# Side-chain edits in a minibinder against a DUF2653 protein

The target was a DUF2653 domain-containing protein from Bacillales, possibly a single domain of it. Its site comprised an acidic strand edge, a neighboring helical surface rich in nonpolar residues, and an adjoining loop.

Target sequence: MAELIMSEQDIVNAICIDQAWKNEDLLPENVEVELIYDDDEGFSAEVEIPNQNYVLGSFDMIQSIRFYIKEVLQQDPYAASIKLLLDREEGIIASIQ

Starting binder: RRRAKAGLGSLDDEVMFTILERFAERGPGLADAIIAAFRALLERTEDEDIRARAAEQIALLEQ

All complexes were modeled, and all binding outcomes were predictions rather than measurements. Each variant was made from and compared with the template, the best design up to that point. Edits always refer to binder residues.

## 1. R3N/G7I

Bearing R3N/G7I, the binder was predicted to bind far less strongly. Binder position 3 lost its salt bridges to target E34 and E46, while isoleucine replaced a loop glycine whose backbone had hydrogen-bonded to target Q9 and E32. The pose shifted, possibly through lost charge pairing, reduced loop flexibility or both.

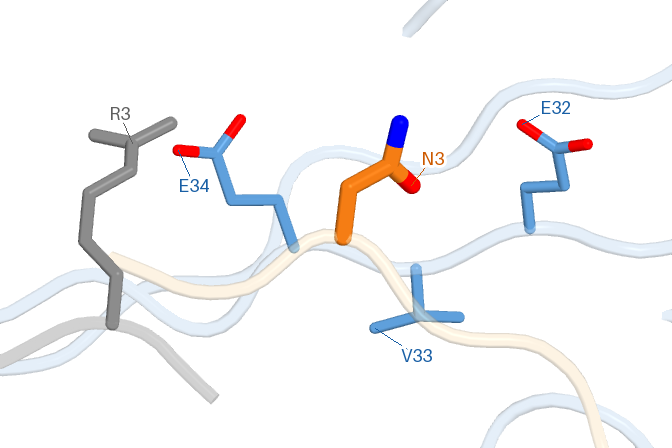
R3N near target E32, V33 and E34, with the old binder overlaid on the new pose (old side chain gray, new orange, target blue). In every panel, a dashed line is a polar contact in that particular model; only those that persist from model to model count as bonds in the text.

## 2. I19W/F23A/R26K

The I19W/F23A/R26K variant was computed to bind far worse. In the binder's first helix, A23 withdrew from target A20, W21, L27 and P28, and K26 kept a hydrogen bond only to target W21. Binder W19 reached the vacated patch but left target V72, and apparently could not compensate.

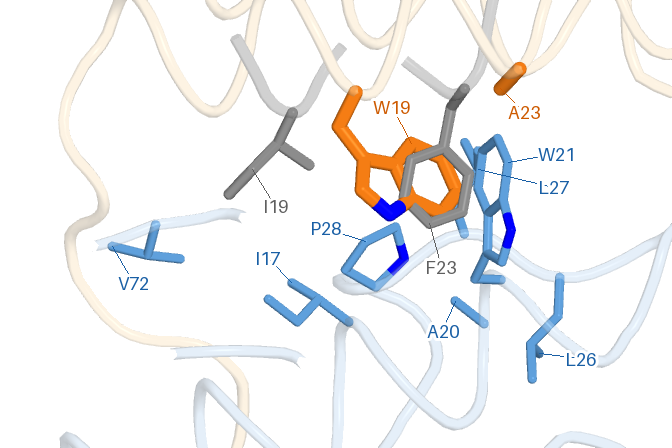
I19W and F23A among target I17, A20, W21, L27, P28 and V72.

## 3. R2E/R26I

R2E/R26I was predicted to render the binder far less potent at binding. Binder R2 had paired with target E8 and lain against target L86, G91 and I92; glutamate, which E8 would probably repel, hardly engaged the site. Binder I26 also lost arginine's hydrogen bonds to the target backbone.

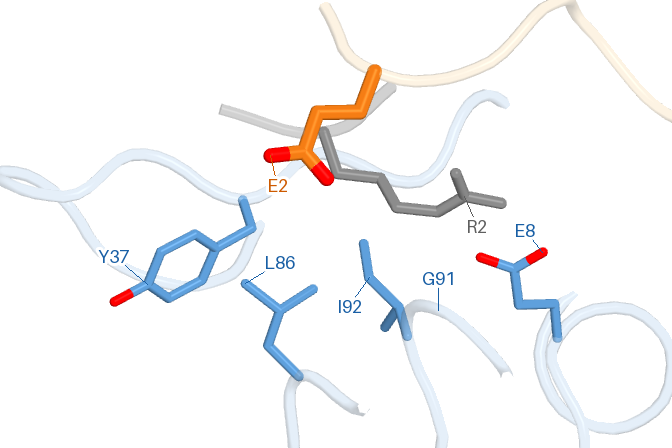
R2E beside target E8, Y37, L86, G91 and I92.

## 4. I34M

The I34M variant looked neither better nor worse in the model and was not retained. From the binder's second helix, both side chains rested on target L27, suggesting that either nonpolar residue sufficed.

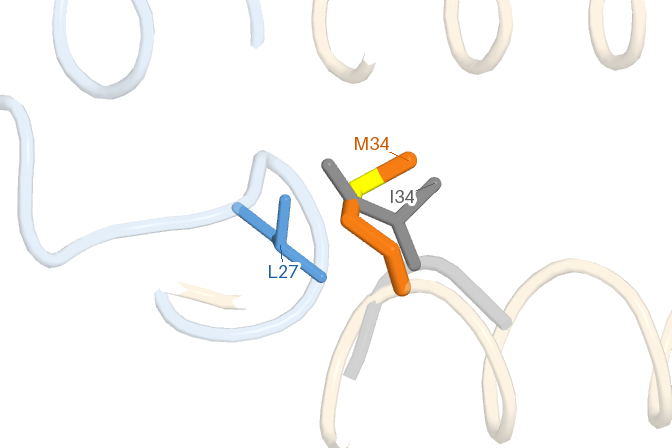
I34M beside target L27.

## 5. R2L/L8K/R22A

Against the template, R2L/L8K/R22A lost heavily on predicted binding. Binder L2 kept the backbone bond to target Y37 but lost arginine's side-chain contacts. Binder K8 left the patch around target C16 and P28 for a salt bridge with E32, and binder A22 could not pair with target E71. The individual costs were not separable.

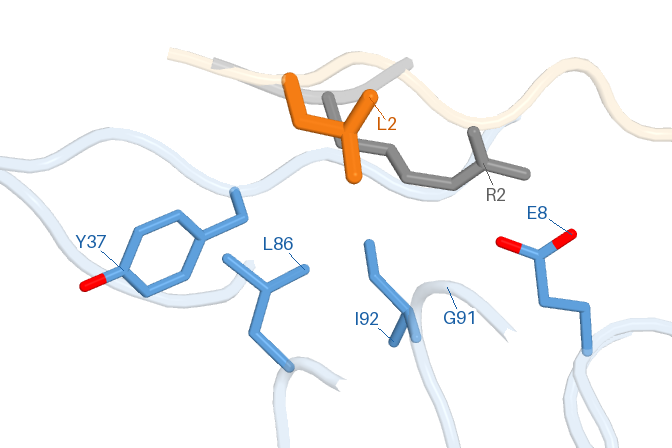
R2L beside target E8, Y37, L86, G91 and I92.

## 6. R1L/L8G/L30Y

For R1L/L8G/L30Y versus the template, predicted binding was much weaker. Binder L1 lost a salt bridge to target D38, G8 removed the side chain covering target C16 and P28, and Y30 exchanged target D25, L26 and L27 for E24. Reduced nonpolar burial plausibly contributed.

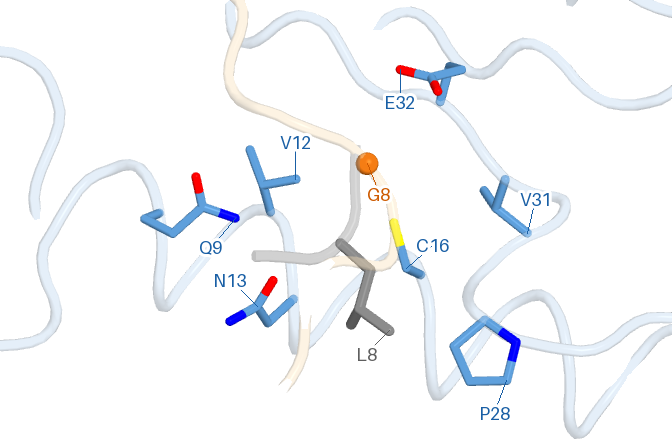
L8G near target N13, C16, P28 and E32.

## 7. F23S

Bearing F23S, the binder was expected to bind far less strongly. The phenyl ring had nestled among target A20, W21, L27 and P28, whereas serine only grazed L27. This single edit suggested that the patch needed a large hydrophobic partner.

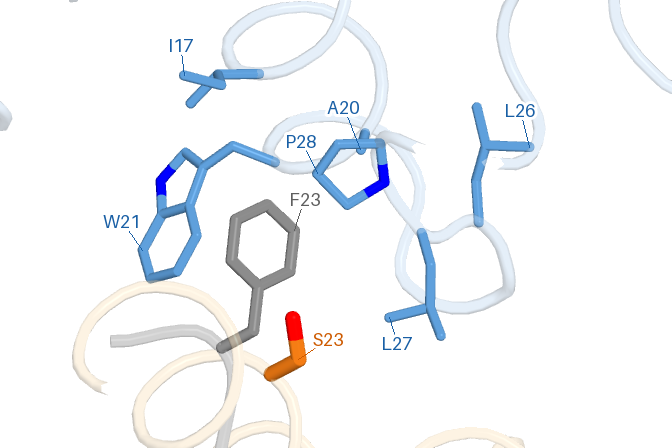
F23S facing target A20, W21, L27 and P28.

## 8. K5A/A6L/L30F

The K5A/A6L/L30F variant was predicted to bind much worse. Binder A5 lost the salt bridge to target E48, L6 added contact with target Q9, and F30 kept leucine's partners. Nearby binder R2 and R3 shed contacts, so lost charge or crowding along the strand may have been responsible.

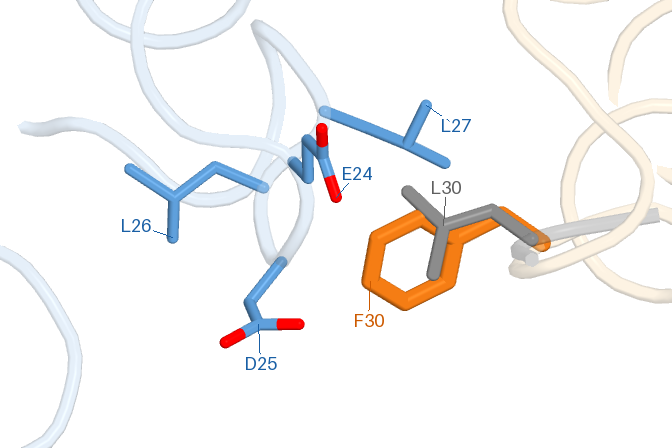
L30F beside target E24, D25, L26 and L27.

## 9. L8M

L8M left predicted binding about equally potent and was not retained. Methionine preserved contact with target N13, C16 and P28 and exchanged E29 for I17, consistent with a patch that accepted different sizable hydrophobic groups.

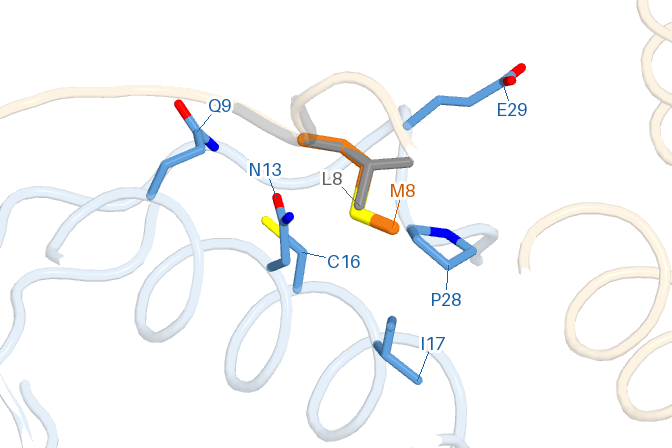
L8M among target N13, C16, I17, P28 and E29.

## 10. R26V

In the model, R26V looked like a far worse binder. Arginine had hydrogen-bonded to the backbone of target A20, W21, N23 and L26, where a helix gives way to a loop. Valine merely touched W21, probably lacking the reach and donor groups to cap the exposed carbonyls.

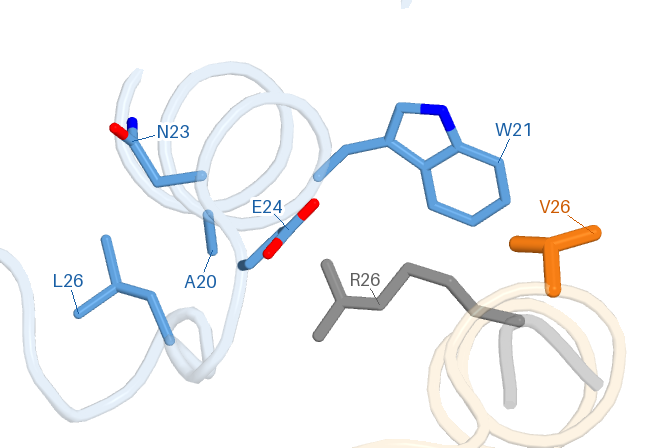
R26V near target A20, W21, N23, E24 and L26.

## 11. R22H/R26M

Against the template, R22H/R26M lost by a wide margin on computed binding. Binder H22 traded the salt bridge with target E71 for contact with W21, and binder M26 made none of arginine's hydrogen bonds. Together with R26V, this suggested that length without donors was insufficient, although R22H may have contributed.

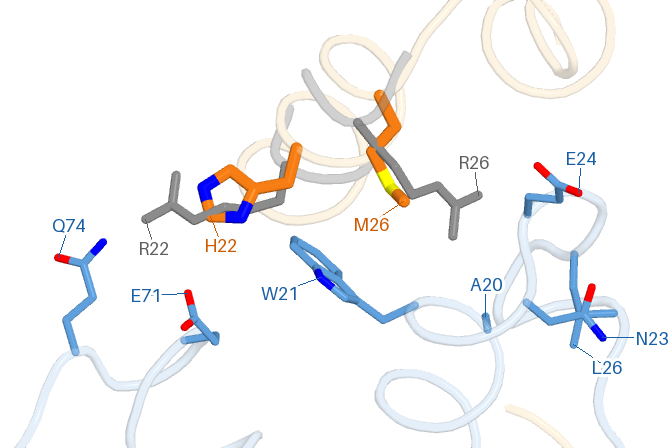
R22H and R26M near target A20, W21, N23, L26 and E71.

## 12. A4M

For A4M versus the template, predicted binding was stronger, and the variant became the new template. Binder position 4 kept its backbone bond to target L35, while methionine reached target E8 and V12. The longer side chain probably filled space against the target helix without disturbing strand pairing.

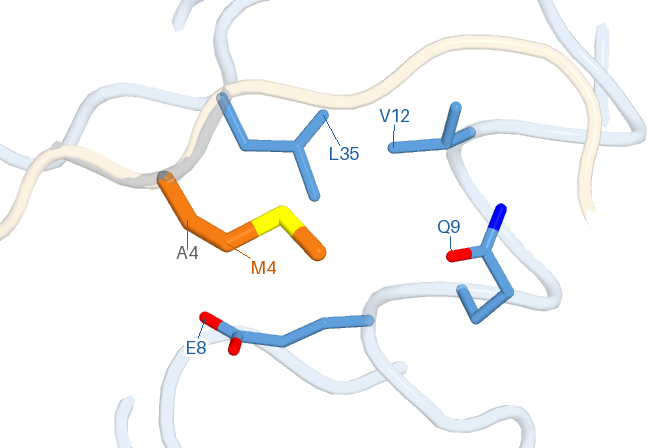
A4M beside target E8, Q9, V12 and L35.

## 13. L8Y/R22L

Bearing L8Y/R22L, the binder was predicted to bind more strongly, and both edits joined A4M in the template. Binder Y8 retained leucine's partners and added target I17. Binder L22 gave up the salt bridge to target E71 but settled against W21, F67 and E71. Broader nonpolar contact at either position could explain the gain.

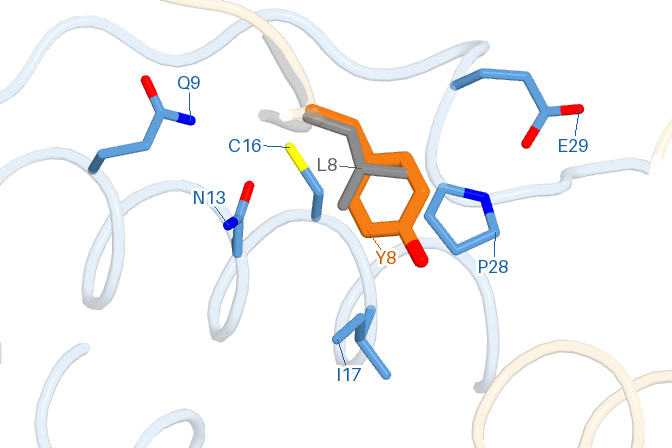
L8Y among target N13, C16, I17, P28 and E29.

## 14. A6W/L11V/L30V

The A6W/L11V/L30V variant was computed to bind far worse. Binder A6 had sat against target V12 and paired with the V33 backbone; tryptophan instead occupied the patch around target C16 and P28. Both valines lost contacts, the pose shifted, and binder R2 lost its bond to target Y37. Position 6 probably lacked room for the indole.

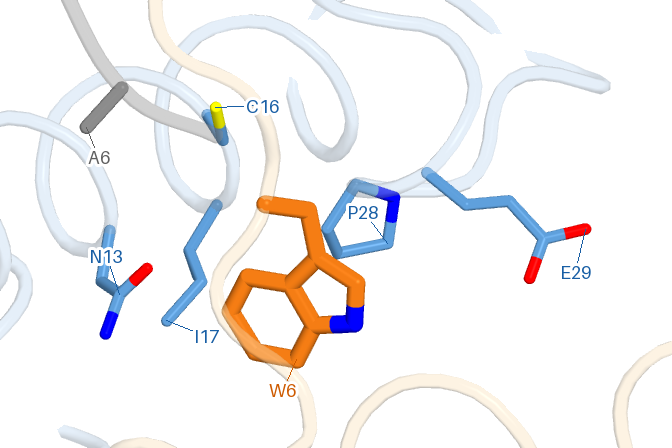
A6W near target N13, C16, I17, P28 and E29, with the old binder overlaid on the new pose.

## 15. V15H/T18I/I19V

V15H/T18I/I19V was predicted to render binding more potent, and all three edits were carried forward. Binder H15 lay against target V72 and L73, where valine had made only marginal contact. Binder I18 remained peripheral, and V19 still met target I17 and V72. Position 15 changed its contacts most, but its contribution was not isolated.

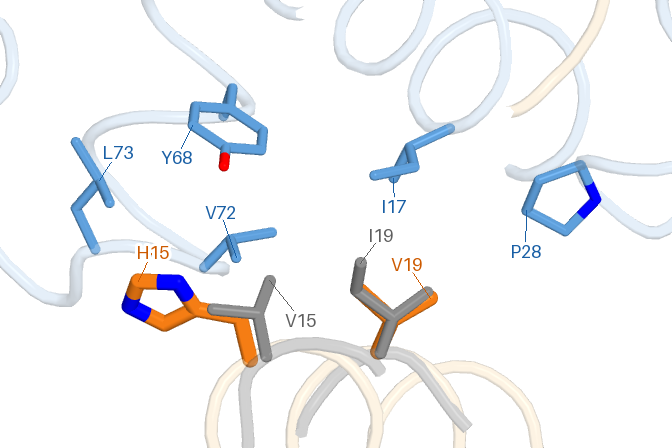
V15H and I19V near target I17, P28, Y68, V72 and L73.

## 16. K5P/G7I/I34F

The K5P/G7I/I34F variant looked like a much worse binder in the model. Binder P5 lost the salt bridge to target E48, I7 lost glycine's backbone bonds to target Q9 and E32, and F34 stayed on target L27. The pose shifted, as it had with R3N/G7I, suggesting that the strand and following loop tolerated stiffer residues poorly.

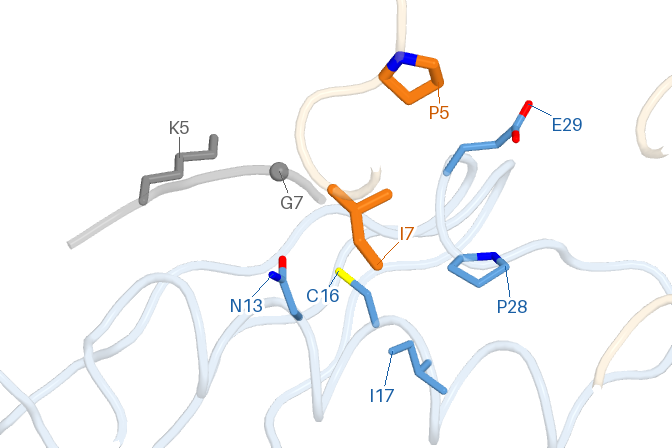
K5P and G7I near target N13, I17, P28 and E29, with the old binder overlaid on the new pose.

## 17. K5P/L30K

Against the template, K5P/L30K lost on predicted binding. Proline, generally ill-suited to strands, again removed the salt bridge to target E48 and only brushed V33 and E34. Binder K30 gained a hydrogen bond to the target D25 backbone but lost contact with L26. Either edit could have carried the cost.

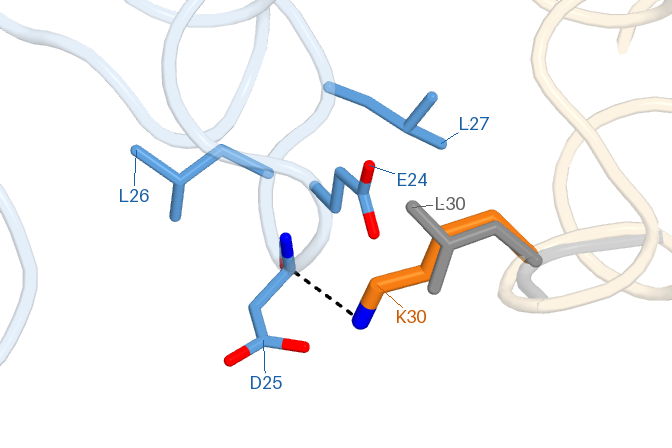
L30K beside target E24, D25, L26 and L27.

## 18. R26K

For R26K versus the template, predicted binding was roughly equivalent, and arginine was retained. Lysine kept hydrogen bonds to the backbone of target A20, W21 and N23, though not E24 or L26. Another long, cationic donor thus appeared able to cap the target helix.

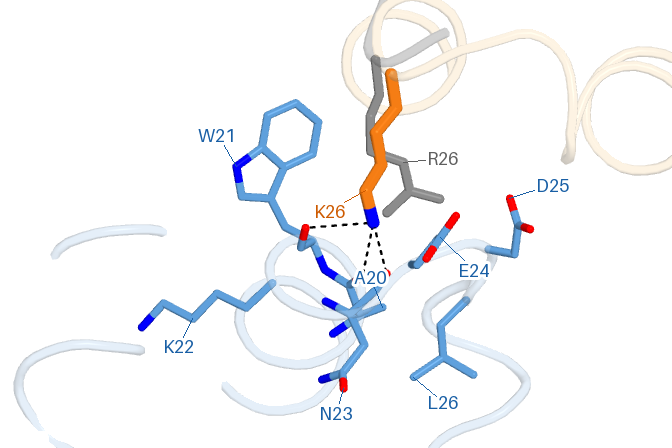
R26K near target A20, W21, N23, E24 and L26.

## Final design and interface preferences

The best design was variant 15, carrying A4M/L8Y/V15H/T18I/I19V/R22L. It was predicted to bind far better than the starting binder, and its interface was modeled with confidence.

Final binder: RRRMKAGYGSLDDEHMFIVLELFAERGPGLADAIIAAFRALLERTEDEDIRARAAEQIALLEQ

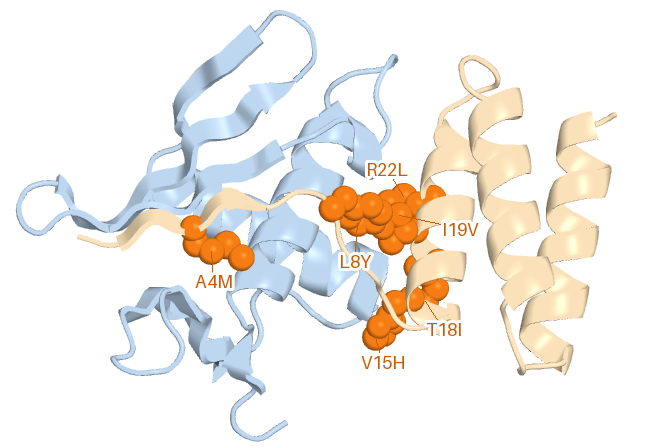
The final complex, with the target pale blue, the binder pale orange and side chains differing from the start as orange spheres.

The predictions favored a binder strand paired through positions 2, 4 and 6 with target Y37, L35 and V33. Basic side chains at binder positions 2, 3 and 5 complemented target E8, E34 and E48. The preferred binder also had methionine at 4, a small residue at 6, glycine at 7, and a sizable hydrophobic or aromatic group at 8 over target C16 and P28.

On the binder helix, the clearest preferences were phenylalanine at 23, against the patch around target W21, and arginine or lysine at 26, donating to the target backbone. Binder H15 and nonpolar residues at 19, 22, 30 and 34 extended this surface.

Single edits argued against a small polar residue at binder position 23 or a short nonpolar one at 26. Combined edits suggested, less directly, avoiding loss of the strand's positive charges, proline at 5, bulk at 6 or 7, and glycine or lysine at 8.